# Tuning a nanobody against a DUF4440 protein

The target is a DUF4440 domain-containing protein from Actinomycetes.

Target sequence: MSDSDLQEIRDVVARIEHAQHGELVEEFVSLFRADAVWTTGHGKRLYGRDAIAEFTAGVLPGSTAEGTATYEVDRVLFLRPDVAAVTVRQQYRSRSGAETAAGAPMYVMTKEDGRWLLAANQNTIVVGSA

Starting nanobody, numbered sequentially along the chain: QVQLVESGGGLVQPGGSLRLSCAASGFTFSDYAMAWFRQAPGKEREGVSWLSRDGSVATYVDSVKDRFTISRHNANNTVYLQMNMLKPEDTAIYYCAAGRSLFAIGFNGDPKYWGQGTQVTVSS

This is the structural model for those sequences.
Amino acid sequence: MSDSDLQEIRDVVARIEHAQHGELVEEFVSLFRADAVWTTGHGKRLYGRDAIAEFTAGVLPGSTAEGTATYEVDRVLFLRPDVAAVTVRQQYRSRSGAETAAGAPMYVMTKEDGRWLLAANQNTIVVGSA
Amino acid sequence: QVQLVESGGGLVQPGGSLRLSCAASGFTFSDYAMAWFRQAPGKEREGVSWLSRDGSVATYVDSVKDRFTISRHNANNTVYLQMNMLKPEDTAIYYCAAGRSLFAIGFNGDPKYWGQGTQVTVSS
Repeated sequence: MSDSDLQEIRDVVARIEHAQHGELVEEFVSLFRADAVWTTGHGKRLYGRDAIAEFTAGVLPGSTAEGTATYEVDRVLFLRPDVAAVTVRQQYRSRSGAETAAGAPMYVMTKEDGRWLLAANQNTIVVGSA
Repeated sequence: QVQLVESGGGLVQPGGSLRLSCAASGFTFSDYAMAWFRQAPGKEREGVSWLSRDGSVATYVDSVKDRFTISRHNANNTVYLQMNMLKPEDTAIYYCAAGRSLFAIGFNGDPKYWGQGTQVTVSS
């Protein structure tokens, strides 16, 4: 693992936030591998980038009207030089910035042709969060 | 103590209609975005429709678009799902869900509160 790998992983997480805030469907979907899996907070699995794209296109537009989430990398665990488990602090916020709930997602990322991509995303809501 | 209680499920023939209701208590209803999820036998729970806190933004999955309508009546602490042109594929347990924003319960799929569900069965 290298300092450039850590920075690129943080950049991917920042791009998740950016794409969601801007409702940028194509930009969000581009962060995933073709074979990626996204598990929503209620346990629905979206298998593959095509399924993620269909869901994102149907749900992301308009979804930020009442607020969004901010994302901060918590820890990066390199399982191999090109495979990382990334824990994230996710904070749901109203449009005024008030904290409304928290999440603790885990992302598995792999380095593919020099770029870090999302291989698996697991959303988790923090119980008792506001 | 938060409660979400669904009602209005039942057996209906293809092409029929049902109106589901979800009565909410234990929180300030107007501060919460509301959603309907469903779970068919042997399948994962999936979102069906989501509605903003003031009811002004409604979103639907493609399979129910133009057939289902989500609405809310904040004075009565109730969210509704009007289901028209029902198909056998709509057979599922329907769950009411709540979260602090449309983003949380819709896109990220992270509802804070869940109801116990009401059965909808569409068969001849």

Every structure and binding effect here is a computational prediction, not a measurement.

## 1. D54→M

The binder's D54, in CDR2, only grazes the target's E66. The modeled complex suggests that D54→M, versus the starting nanobody, greatly loosens binding. The variant cannot be placed reliably on the target, and that faint original contact does not explain so large a loss.

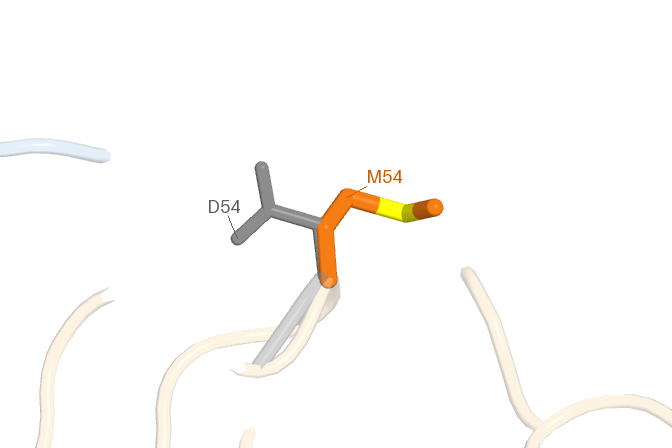
D54→M is overlaid on the earlier pose, old side chain gray and new orange, with no target residue (blue in other close-ups) near enough to draw. Throughout, dashed lines are the polar contacts of just the one model drawn; only those that persist from model to model count as bonds in the text.

## 2. S52→L + A104→L

Two small binder residues become leucines: S52 in CDR2, which rests against the target's E66, and A104 in CDR3, which meets the target's Y92. For this mutant, predicted binding is sharply diminished. No dependable complex emerges. Either site may lack room for leucine, but the pair cannot tell us which.

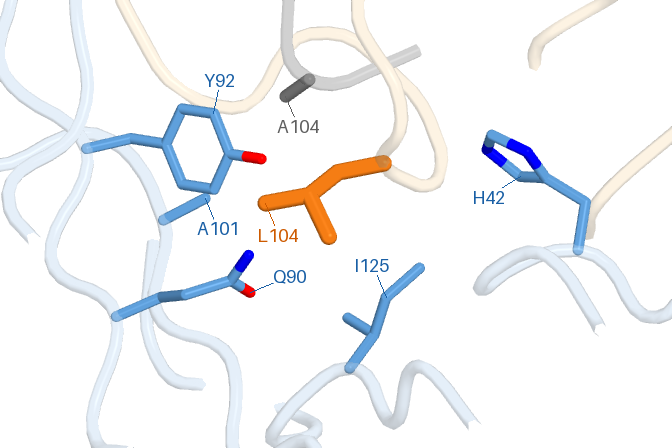
A104→L is shown with target residues including Q90, Y92 and I125.

## 3. L102→A + G106→K

In CDR3, L102 lies against the target's S63 and hydrogen-bonds to E66 through its backbone, while G106 skims the target's F55 and V59. Here L102→A + G106→K lowers predicted binding steeply. The binder's placement becomes uncertain. Lost leucine packing, a charge beside a hydrophobic patch, or both could be responsible.

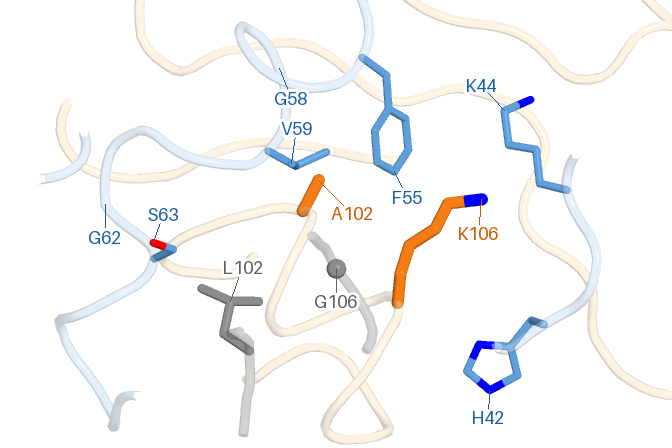
L102→A + G106→K appears with target residues including F55, V59 and S63.

## 4. D110→Y

D110 in CDR3 touches the target's Y92 and I125, and hydrogen-bonds to Y92 and the G41 backbone. The predicted affinity of the D110→Y variant, set against the starting nanobody, comes out ahead, making this the working design.

The tyrosine spreads across the target's G41, Y92, N123, T124 and I125, with hydrogen bonds to Q90 and the T124 backbone. Some binder contacts with the target's H42 drop away. The likely advantage is that a ring covers more of these strands while the residue still finds polar partners.

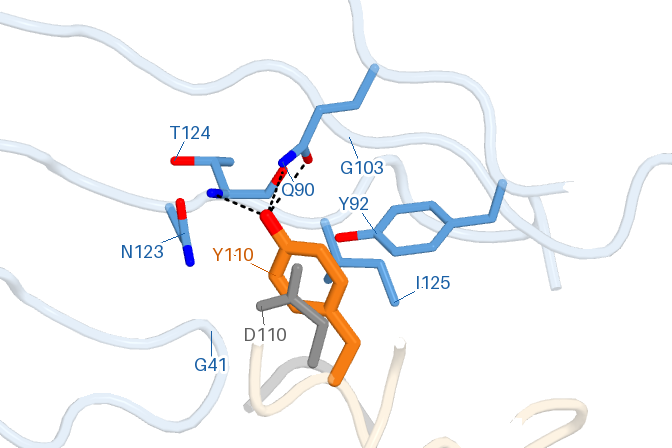
D110→Y is shown with target residues including Q90, Y92, T124 and I125.

## 5. F103→L

F103 in CDR3 sits among the target's Q20, S63, T64, T68, A69 and Y92, and its backbone hydrogen-bonds to that of S63. The modeled complex suggests that F103→L, versus the working design, tightens binding, so the mutation carries forward.

Leucine gives up T64 and A69 but keeps the rest. Nearby, the binder's S101 now reaches the target's Y92, and Y110 reaches the target's G103, although the binder's F107 loses some packing. A smaller hydrophobic side chain may let the loop settle better as a whole.

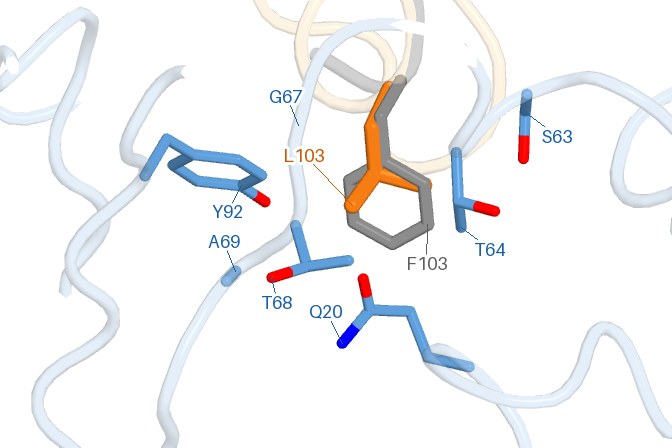
F103→L appears among target residues including Q20, S63, T68 and Y92.

## 6. L103→P

The binder's new L103 contacts the target's Q20, S63, T68 and Y92 and retains the backbone bond to S63. In mutant L103→P, computed binding is greatly diminished, with no trustworthy bound structure. Proline lacks a backbone NH to donate and restricts the chain's shape, so it plausibly disrupts the pairing with S63.

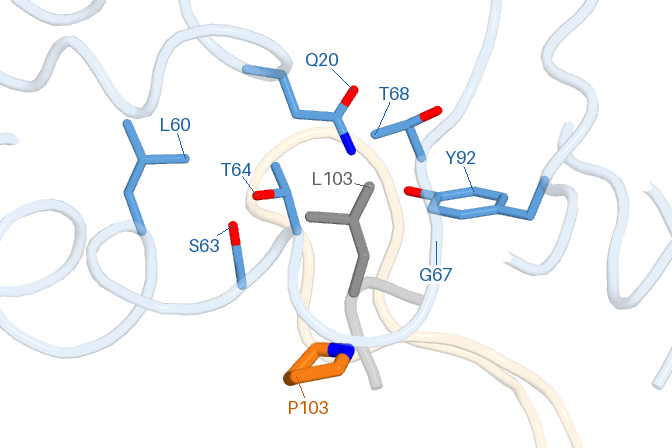
L103→P is shown with target residues including Q20, S63 and Y92.

## 7. G106→A

G106 in CDR3 makes only glancing contact with F55 and V59 on a target helix. Here G106→A keeps predicted binding about steady, and the working design retains glycine.

Alanine brushes the same residues plus the target's S63. Contacts shift elsewhere, including the loss of a salt bridge from the binder's E44 to the target's R45. A methyl group seems to fit without adding useful packing.

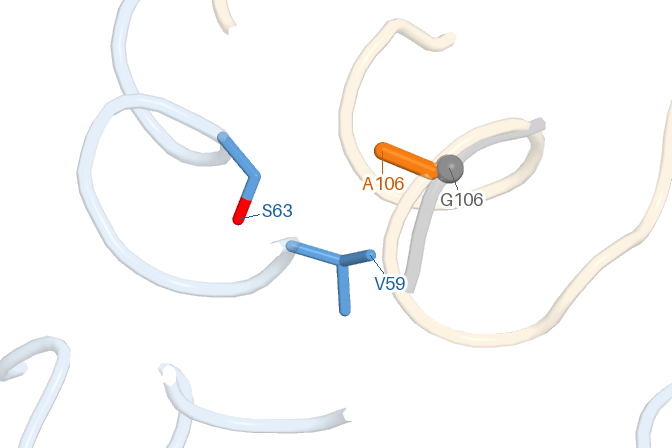
G106→A appears beside the target's V59 and S63.

## 8. G109→A

G109 in CDR3 uses its backbone to hydrogen-bond with the target's H42. The predicted affinity of the G109→A variant, set against the working design, comes out far behind.

Alanine touches H42, but the hydrogen bonds are gone. Glycine probably permits a close approach or a backbone shape that even a methyl group spoils. The same substitution that is tolerated at 106 is costly where the backbone itself makes the contact.

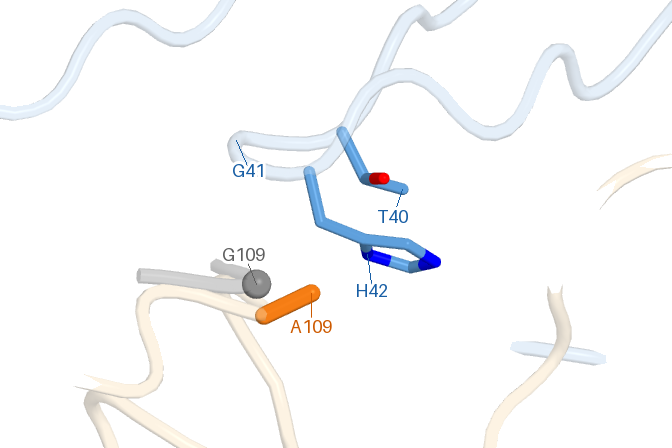
G109→A is shown with the target's T40, G41 and H42.

## 9. G106→D

This design puts a carboxylate at the binder's G106, on the fringe of the target's F55 and V59. The modeled complex suggests that G106→D loosens binding severely. No reliable arrangement is found. Since alanine is tolerated, the trouble may be extra bulk or the cost of stripping water from a charge near hydrophobic surface.

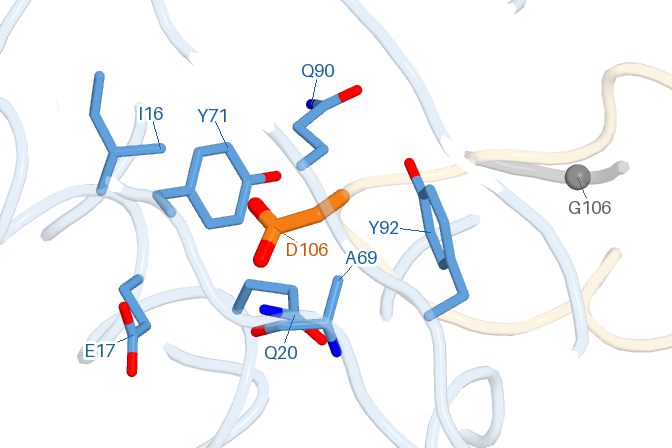
G106→D is overlaid on the earlier pose, with target residues including Q20, Y71 and Y92.

## 10. S52→Y + L103→K

The binder's S52 now only brushes the target's E66, while L103 nestles among the target's Q20, S63, T68 and Y92. With S52→Y + L103→K, predicted binding is heavily diminished. The complex is too uncertain to read contacts from. Tyrosine could crowd CDR2 and lysine could bury a charge, but neither effect is isolated.

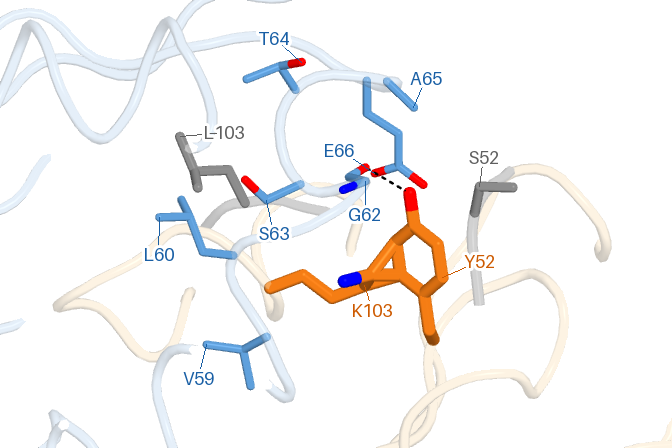
S52→Y + L103→K appears with target residues including L60, S63 and E66.

## 11. L103→W

Tryptophan replaces the binder's L103 in its niche between the target's Q20, S63, T68 and Y92. Here L103→W lowers computed binding dramatically, leaving no credible placement. With leucine preferred to phenylalanine and tryptophan faring so poorly, the site probably has a size limit.

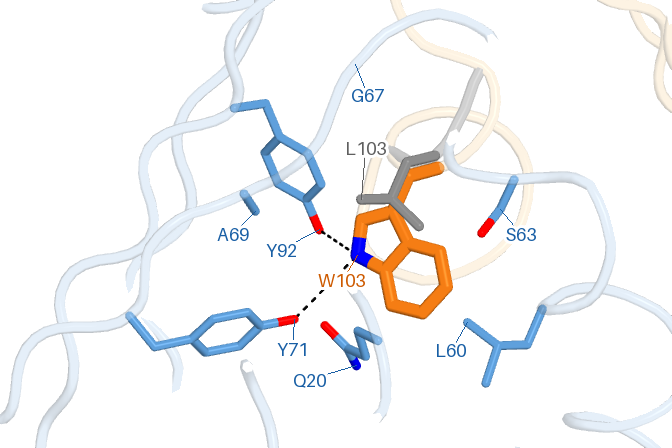
L103→W is shown with target residues including Q20, S63, Y71 and Y92.

## 12. R53→S + F107→M

R53 in CDR2 lies against the target's E66, forming a salt bridge and a backbone hydrogen bond. F107 in CDR3 contacts the target's F28, W38, T56 and L60. The predicted affinity of the R53→S + F107→M variant comes out ahead, and both mutations join the working design.

Serine keeps the backbone bond and trades the salt bridge for a hydrogen bond to E66. Methionine leaves W38 but picks up the target's F55 and V59, perhaps because a flexible chain follows this hydrophobic helical surface better than a rigid ring. Either mutation, or both, could account for the gain.

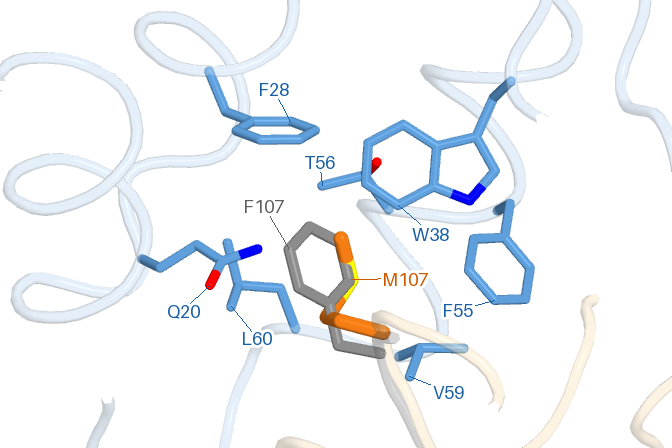
F107→M appears among target residues including F28, W38, F55, V59 and L60.

## 13. S101→R

S101 in CDR3 leans on the target's Y92. For mutant S101→R, expected binding is strongly diminished, and the binder has no well-defined position. Several CDR3 residues already gather around Y92, so a long, charged side chain may have nowhere to go.

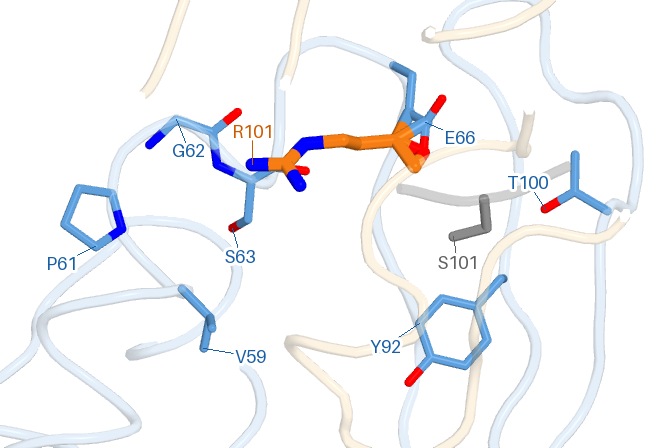
S101→R is shown with target residues including S63, E66 and Y92.

## 14. R100→P + Y110→D

In CDR3, R100 touches the target's T100. Y110 covers the target's G41, Q90, Y92, G103 and N123 through I125, hydrogen-bonding to Q90 and T124. Here R100→P + Y110→D lowers predicted binding.

Proline still touches T100. Aspartate recovers its earlier hydrogen bonds to G41 and Y92, but its packing shrinks to I125. Design 4 makes the missing tyrosine the likely cause, though proline may contribute.

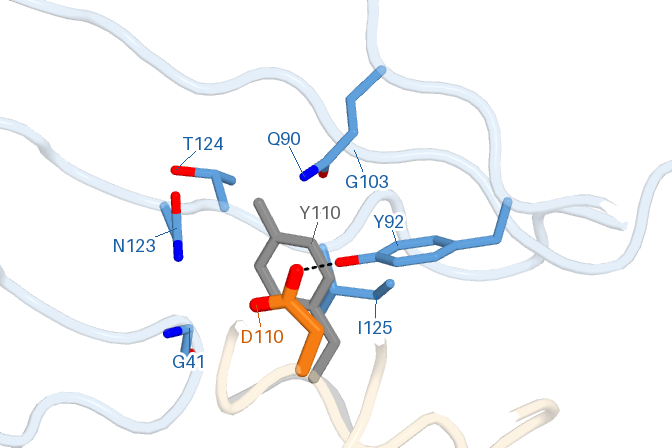
Y110→D appears with target residues including G41, Q90, Y92 and I125.

## 15. A104→M

A104 in CDR3 sits against the target's Y92. The computed affinity of the A104→M variant, set against the working design, comes out far behind. There are no dependable new contacts to inspect. The space may fit only a small residue, which would also agree with design 2, where leucine occupies this position.

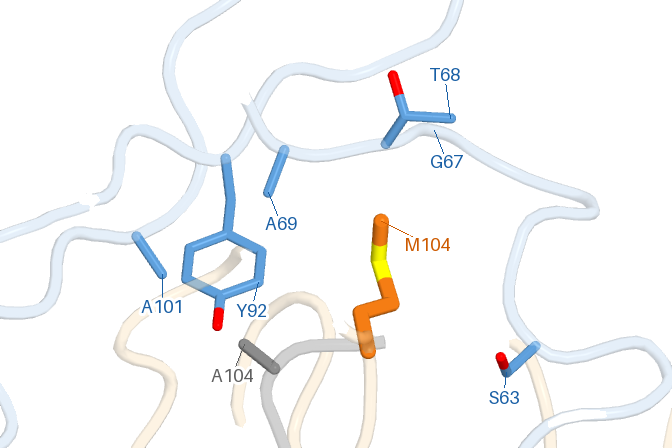
A104→M is overlaid on the earlier pose, with target residues including S63, T68 and Y92.

## 16. S101→F + Y110→H

The binder's S101 and Y110 both touch the target's Y92, and Y110 also hydrogen-bonds to the target's Q90 and T124. Modeling suggests that S101→F + Y110→H greatly loosens binding. The bound geometry is unresolved. Phenylalanine may crowd position 101, and histidine may be too short to reach tyrosine's partners, but the two effects cannot be separated.

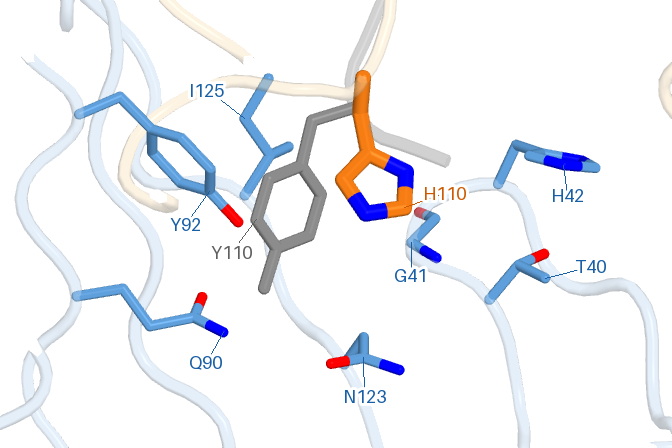
Y110→H is overlaid on the earlier pose, with target residues including G41, Q90 and Y92.

## 17. V57→E

V57 in CDR2 rests on G62 in a target loop. In mutant V57→E, predicted binding is diminished. Glutamate keeps G62 and also reaches the target's A65, so contacts alone do not explain the decline. One possibility is that neither offers a countercharge, and the same loop carries the acidic E66.

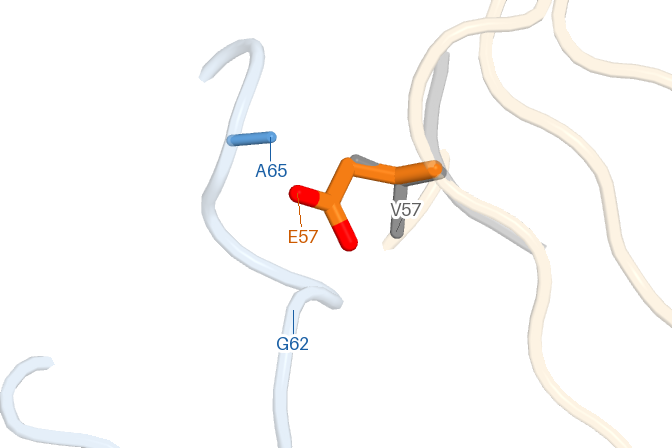
V57→E is shown beside the target's G62 and A65.

## The final design and what the target wants

The best overall is design 12, carrying R53→S + F103→L + F107→M + D110→Y. Its predicted binding is far better than the starting nanobody's, and its interface is modeled with confidence.

Final sequence: QVQLVESGGGLVQPGGSLRLSCAASGFTFSDYAMAWFRQAPGKEREGVSWLSSDGSVATYVDSVKDRFTISRHNANNTVYLQMNMLKPEDTAIYYCAAGRSLLAIGMNGYPKYWGQGTQVTVSS

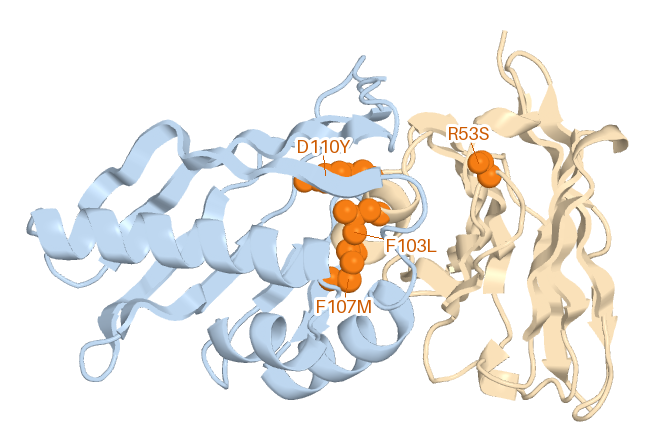
The whole final complex shows the target in pale blue and the binder in pale orange, with mutated side chains as orange spheres.

The predictions favor an interface carried by CDR3. Binder position 110 suits tyrosine, which combines broad packing with hydrogen bonds to the target's Q90 and T124. Position 103 suits a medium-sized hydrophobic residue whose backbone can pair with the target's S63. At 107, a hydrophobic side chain meets the target's F28, F55, V59 and L60. Methionine does well there, though it appears only alongside serine at 53, which hydrogen-bonds to the target's E66.

Around these anchors, the binder's N108 and G109 pair backbones with the target's G41 and H42, while framework residues E44 and E46 form salt bridges to the target's R45 and K44.

The predictions also favor keeping small binder residues small: serine at 101, alanine at 104, glycine or alanine at 106, and glycine at 109. They argue against proline or tryptophan at 103, aspartate at 106, methionine at 54 and glutamate at 57. Enlarging 52 and placing lysine at 103 or 106 look risky too, though that evidence comes only from paired mutations.